Biochemist: The target is archaeal translation initiation factor 1A: MPGEEEAYESDAEPPEGGEEFRVRLPRRNEGELFGIADQLLGASRIKVMCADGKTRMARIPGKMKKRMWIREGDLVIIRPWKFQDEKSDVLWRYTKTQASYLSRRKLLPKEIDIF

The starting antibody Fv is: VH: QVQLVQSGAEVKKPGSSVKVSCKASGGDFSLSVIGWVRQAPGQGLEWVGSVPVRFRTPNYARKFQGRVTITADKSSNIAYMELTSLRFEDTAVYYCARFYYRRNRYRSYSPDDDKDVWGQGTTVTVSS VL: QSALTQPPSASGSPGQSVTISCTGTYNNKGFNNYISWYQQHAGKVPKLMIFEVNKRPSGVPDRFSGSKSGNTASLTVSGLQAEDEADYYCSSSRFLFRSIVFGGGTKLTVL

Here is the predicted structure of the unmutated complex.
């Protein structure tokens, strides 16, 4: 297994239990990262504590705004902008059940595993 | 075993500043949330501020906003609290603590991961 | 965050149960269940007894229990022992301890 990020880098094995636990993981080849929603900034912006140790501003794309109710402490997937690494887009929000599942299966990097 | 050791007692004049240090040993300092709590003589506990060391995004109680700075140095495992424009009512014991954050149920890094760890306290006396 | 109100004192005889209340307004924006209880003996540092309303850290006896109903959290100490005589503080916090409010404290006397 890879070093301290073993759970993050492994293929997502079928979870014990039902199909709802086949959850999306960040695609590293597309620059995607786990993050924790730290602070809601308004105007569809949040401050995210990212798995790489950086804090970024993340925007919720308008097309996803109605489908995504992000609260402080939620686990998310973000993608940093190509030429402004301090900014990012939110791609996904996990439920508390999904985040706890990922934590239990050691699929979260230790840096953001608060679940 | 995680331990927090604070700098020694200070006697300060009104209007001056104090900077208290808190050195962590054991555990993973970079994954900690370090908080500062004070207790005036005969009084209860009062939160001053906190910093998640990993992200260095401190938060302060409103009454201290503008007078307090909380920092953490991952390379030395030391957190600091600086309080400026000292007043007589700032006389207190100042504690640093690693607040219980979340247990990592599957990757324990210390036997103390499910409890707070408190420093011994630093007495700051503000007098003329 | 709102102030947290505790009775200034409580008492009980050895072997009895004592309940200490902590009343306030809890913010329910996702983190209102971050309620903790601390024990502080005279001249000593505080010790975490209960976190997340009703969970005990390792090493805390199960005679310490916590609960919440409405705007009131409670710490119950059953099988009261002389060593339980201390000050007890509740606290309410936000995610990552972004803010913390302590109650005023309750002096528990064992008769």

Where do they meet?

Structural biologist: On target strands around I36, D38 and M49, nearby E72, and the C-terminal stretch from S103 to I114. Exposed hydrophobic side chains sit among charged ones. Binder residues carry HC or LC, for heavy or light chain, and are numbered sequentially along each; other residues are the target's. Every structure and outcome here is computed, with no affinity measured.

Biochemist: What about S to D at HC position 110, with F to Y at LC position 31?

Structural biologist: Neither original residue has a stable contact. The pair is predicted to be neutral. LC Y31 reaches E72, while HC D110 stays unengaged. The starting sequence remains the working design.

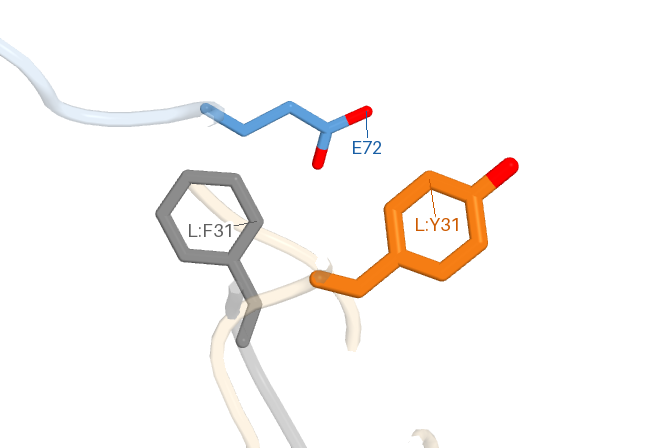
F to Y at LC position 31 near target E72, with the old binder superposed on the new pose; old side chain gray, new orange, target blue. Throughout, dashed lines are the polar contacts of just the one model drawn; the text follows the consensus of the predictions, so the two can differ.

Biochemist: And R to K at HC position 102?

Structural biologist: The arginine grazes I114. The mutant scores level with the working design. Lysine keeps the charge and the glancing contact, so little changes.

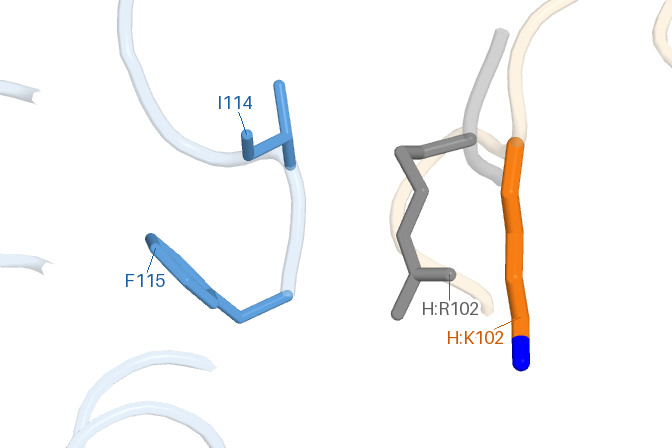
R to K at HC position 102, with target I114 and F115.

Biochemist: F to T at LC position 31?

Structural biologist: That phenylalanine has no lasting partner, and the score hardly moves. Threonine finds none either. LC F95 loses touch with M49, at no evident cost.

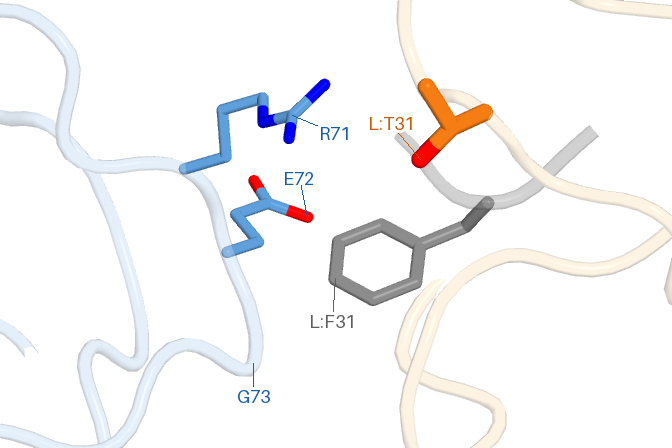
F to T at LC position 31, with target R71, E72 and G73.

Biochemist: F to H at HC position 55, plus F to Y at LC position 95?

Structural biologist: HC F55 lies against M49, G53 and K54, and LC F95 against I36, M49, G73 and I114. The mutant is predicted to be strongly deleterious and is dropped. Its pose is too uncertain to read contacts from. Both mutations add polarity against largely nonpolar surface, a plausible cause, but their effects can't be separated.

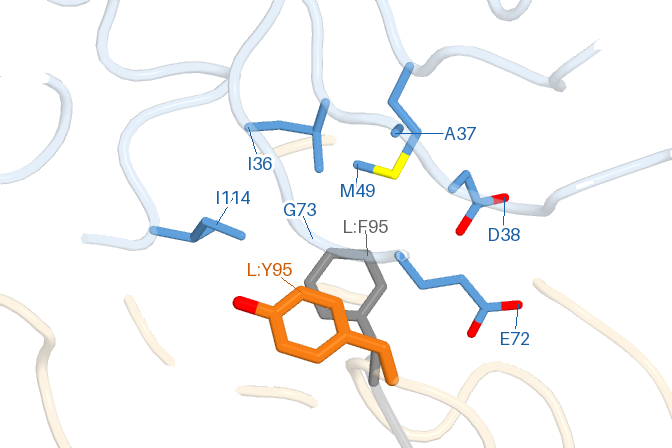
F to Y at LC position 95, with target residues including I36, M49 and I114.

Biochemist: Y to R at HC position 106?

Structural biologist: The tyrosine rests on S103 and R104. Predicted binding is essentially unchanged. Arginine holds no stable contact, suggesting that the ring contributes little.

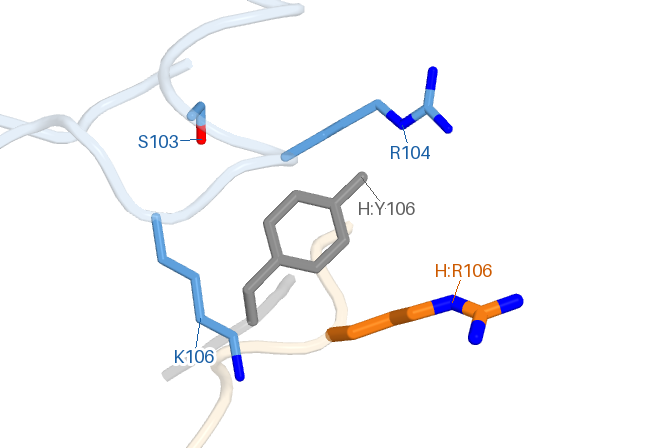
Y to R at HC position 106, with target S103, R104 and K106.

Biochemist: Y to T at HC position 101, with Y to N at HC position 106?

Structural biologist: HC Y101 touches I114, and HC Y106 touches S103 and R104. Together the mutations are predicted to be neutral. Threonine lets go of I114, while asparagine still meets R104. Neither ring seems essential.

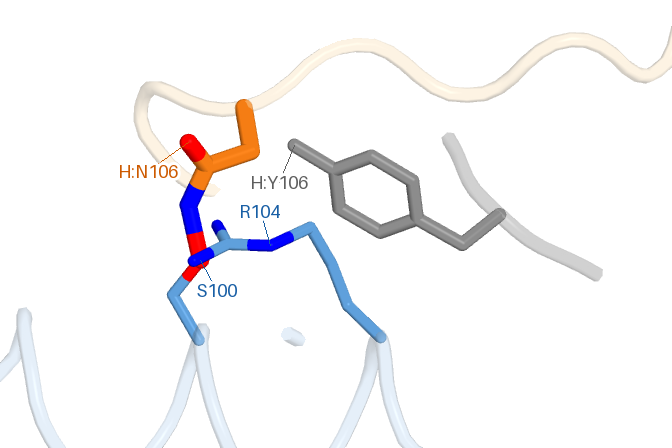
Y to N at HC position 106, with target S100 and R104 and the old binder superposed on the new pose.

Biochemist: How about Y to E at HC position 106?

Structural biologist: This again replaces the ring beside S103 and R104, and the score is about the same. Glutamate forms no lasting pair with R104, which HC R107 now touches. The working design is still the starting one.

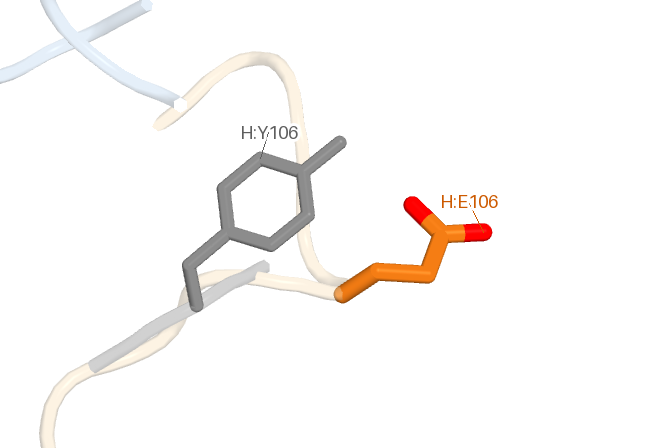
Y to E at HC position 106, with no target residue near enough to draw.

Biochemist: L to F at LC position 96, and R to K at LC position 98?

Structural biologist: The leucine contacts M49. The arginine lies against D38, hydrogen-bonds to its backbone, and forms salt bridges with D38 and E72. This mutant is predicted to bind much more tightly and becomes the working design. LC F96 spans I36, M49 and I114, while LC F95 leaves M49. LC K98 keeps the backbone bond and salt bridge to D38 but gives up E72. Elsewhere, HC R54 gains a salt bridge with E111, and HC R103 meets I114 and F115. The larger ring may cover the hydrophobic patch better, though neither mutation appears alone.

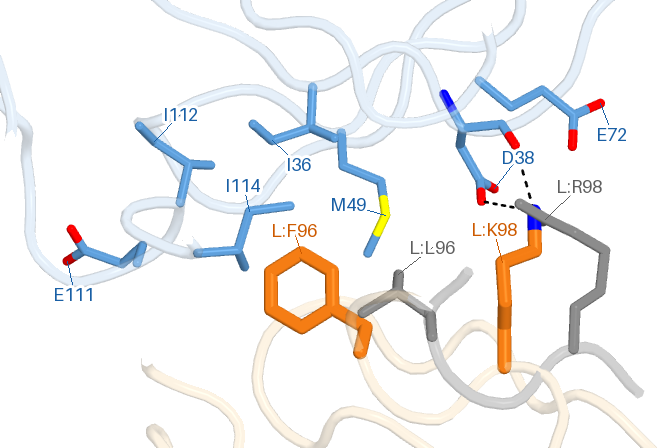
L to F at LC position 96 and R to K at LC position 98, with target residues including I36, D38, M49 and I114.

Biochemist: T to H at HC position 57, with F to V at LC position 95?

Structural biologist: The threonine only brushes M49 and T55; the phenylalanine now contacts I36, D38, E72, G73 and I114. The mutant scores far below the working design. Histidine hydrogen-bonds to T55, but valine retains only E72, and HC R103 loses F115. Losing the ring's broad coverage is the likelier cause.

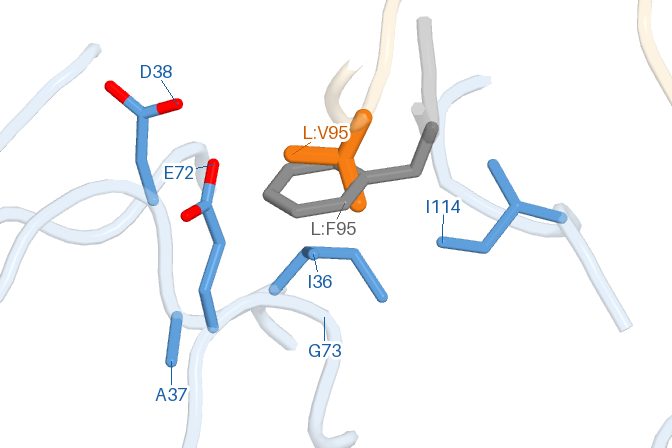
F to V at LC position 95, with target residues including I36, E72 and I114.

Biochemist: F to N at HC position 55, and Y to D at HC position 106?

Structural biologist: HC F55 sits on M49 and G53, and HC Y106 on R104. The pair is predicted to impair binding severely, and no reliable pose emerges. Since HC position 106 tolerates other replacements in the starting design, suspicion falls on the polar asparagine.

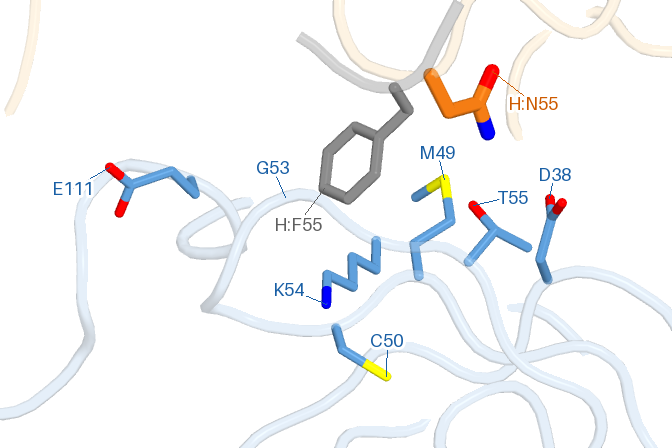
F to N at HC position 55, with target residues including M49 and G53.

Biochemist: R to F at HC position 54?

Structural biologist: The arginine touches G53 and E111, forming a salt bridge with the latter. The mutation is predicted to be beneficial and joins the working design. Phenylalanine lies along A51, D52 and G53 and still touches E111. HC F55 gains I112, while HC R103 loses I114. A flat ring against this turn may be worth more than a salt bridge competing with water.

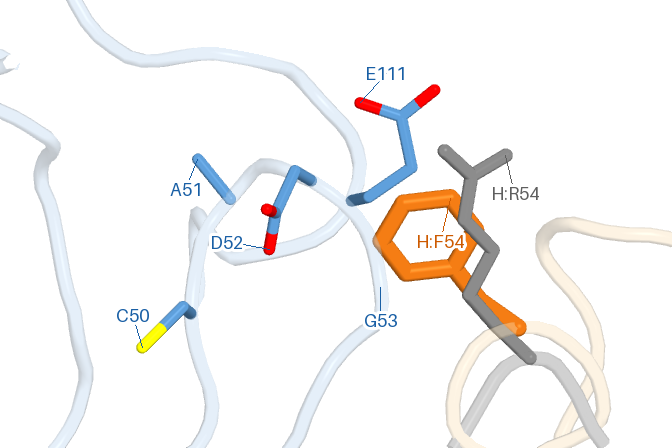
R to F at HC position 54, with target residues including A51, D52, G53 and E111.

Biochemist: N to R at HC position 104?

Structural biologist: The asparagine has no persistent contact, and the mutant scores on a par with the working design. Arginine is equally unengaged, although HC R102 now reaches K110.

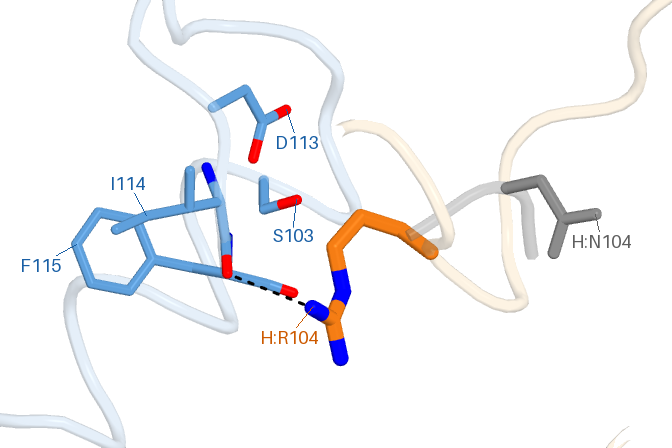
N to R at HC position 104, with target S103, D113, I114 and F115.

Biochemist: R to S at LC position 94, with F to D at LC position 95?

Structural biologist: The arginine forms a salt bridge with E72, and the ring covers I36, D38, E72, G73 and I114. The mutant is far inferior by the score. Serine has no partner, aspartate merely skims I114, and LC K98 loses its bond to the D38 backbone. Removing a positive charge and adding a negative one near D38 and E72 probably compounds the lost packing.

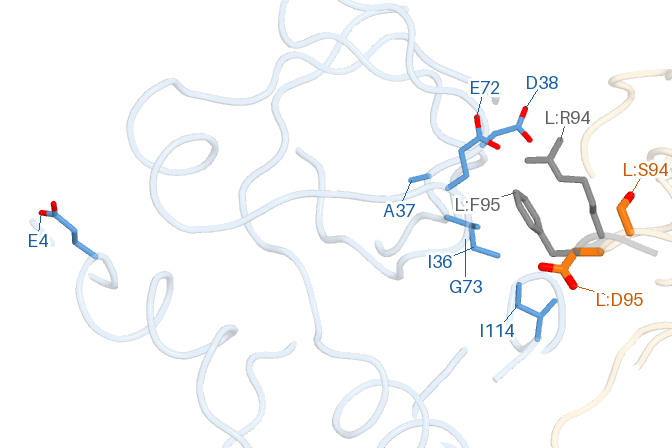
R to S at LC position 94 and F to D at LC position 95, with target residues including I36, D38 and E72.

Biochemist: F to A at HC position 55?

Structural biologist: The ring contacts M49, G53 and I112. With alanine, the design is predicted to bind more weakly. Only the M49 contact survives, though HC F54 picks up I112. This lone mutation suggests that bulk matters here.

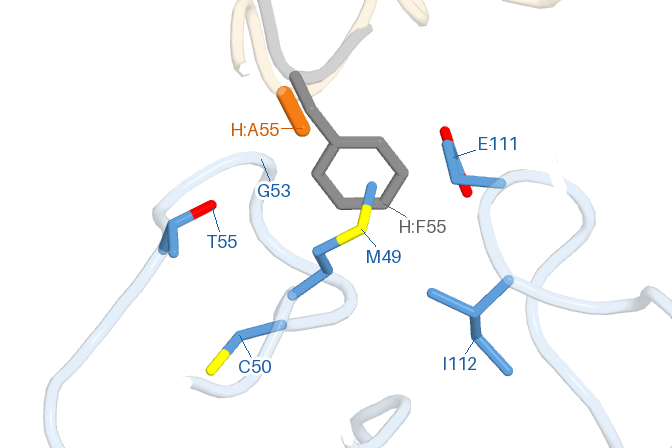
F to A at HC position 55, with target residues including M49, G53 and I112.

Biochemist: N to R at HC position 104, now with S to D at HC position 108?

Structural biologist: Neither original residue engages the target steadily. The combination is predicted to be neutral. Arginine stays free, aspartate just reaches K110, and HC R107 loses a salt bridge with D113, apparently a dispensable one.

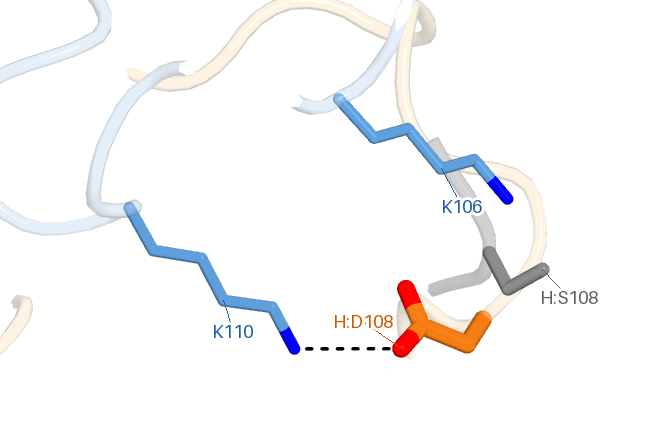
S to D at HC position 108, with target K106 and K110.

Biochemist: F to W at HC position 55, plus R to Y at HC position 107?

Structural biologist: HC F55 covers M49, G53 and I112; HC R107 leans on K106 and pairs with D113. The mutant scores about the same, so the working design stands. Tryptophan keeps the ring's contacts, adds K54 and hydrogen-bonds to the C50 backbone. Tyrosine keeps K106 and hydrogen-bonds to D113 and the L108 backbone. The contacts don't explain why these additions bring no gain.

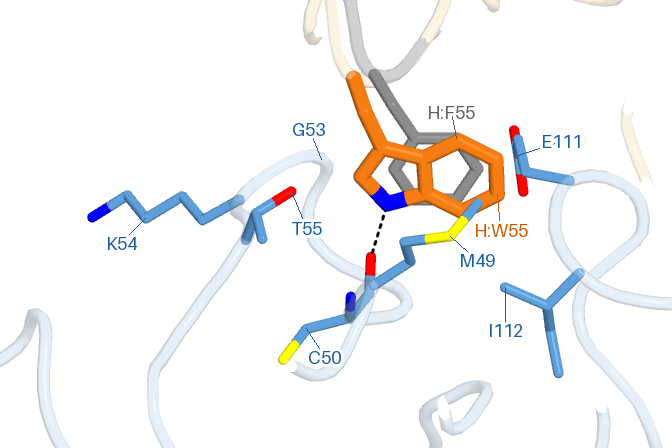
F to W at HC position 55, with target residues including M49, C50, G53 and I112.

Biochemist: Which design is best overall?

Structural biologist: The one with R to F at HC position 54, L to F at LC position 96 and R to K at LC position 98. It scores far above the start, with a confidently predicted interface: VH: QVQLVQSGAEVKKPGSSVKVSCKASGGDFSLSVIGWVRQAPGQGLEWVGSVPVFFRTPNYARKFQGRVTITADKSSNIAYMELTSLRFEDTAVYYCARFYYRRNRYRSYSPDDDKDVWGQGTTVTVSS VL: QSALTQPPSASGSPGQSVTISCTGTYNNKGFNNYISWYQQHAGKVPKLMIFEVNKRPSGVPDRFSGSKSGNTASLTVSGLQAEDEADYYCSSSRFFFKSIVFGGGTKLTVL

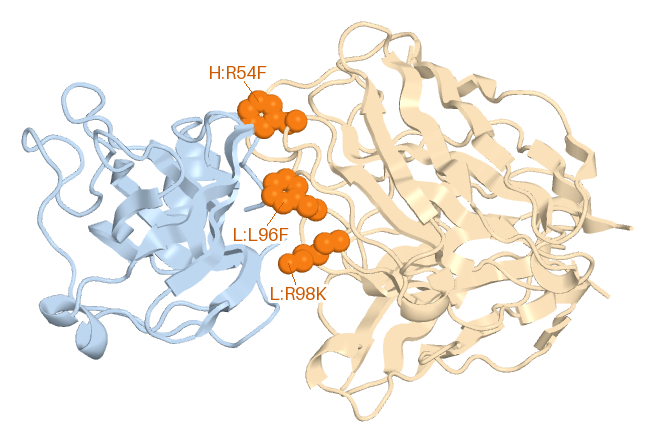
The whole final complex, target pale blue and binder pale orange, with side chains that differ from the start as orange spheres.

Biochemist: So what does this target want?

Structural biologist: The predictions favor aromatic rings in two places: LC F95 and LC F96 over I36, M49 and I114, and HC F54 and HC F55 across M49, the A51 to G53 turn and I112. Tryptophan also appears to fit HC position 55. Alongside, they favor retaining positive residues, LC R94 facing E72 and LC K98 facing D38, though neither is assessed alone.

Avoid small or polar replacements at HC position 55 and LC position 95, bearing in mind that most of that evidence comes from paired mutations. The mutations tried at LC position 31 and in the HC loop from 101 to 110 offer no predicted gain, even where they add hydrogen bonds.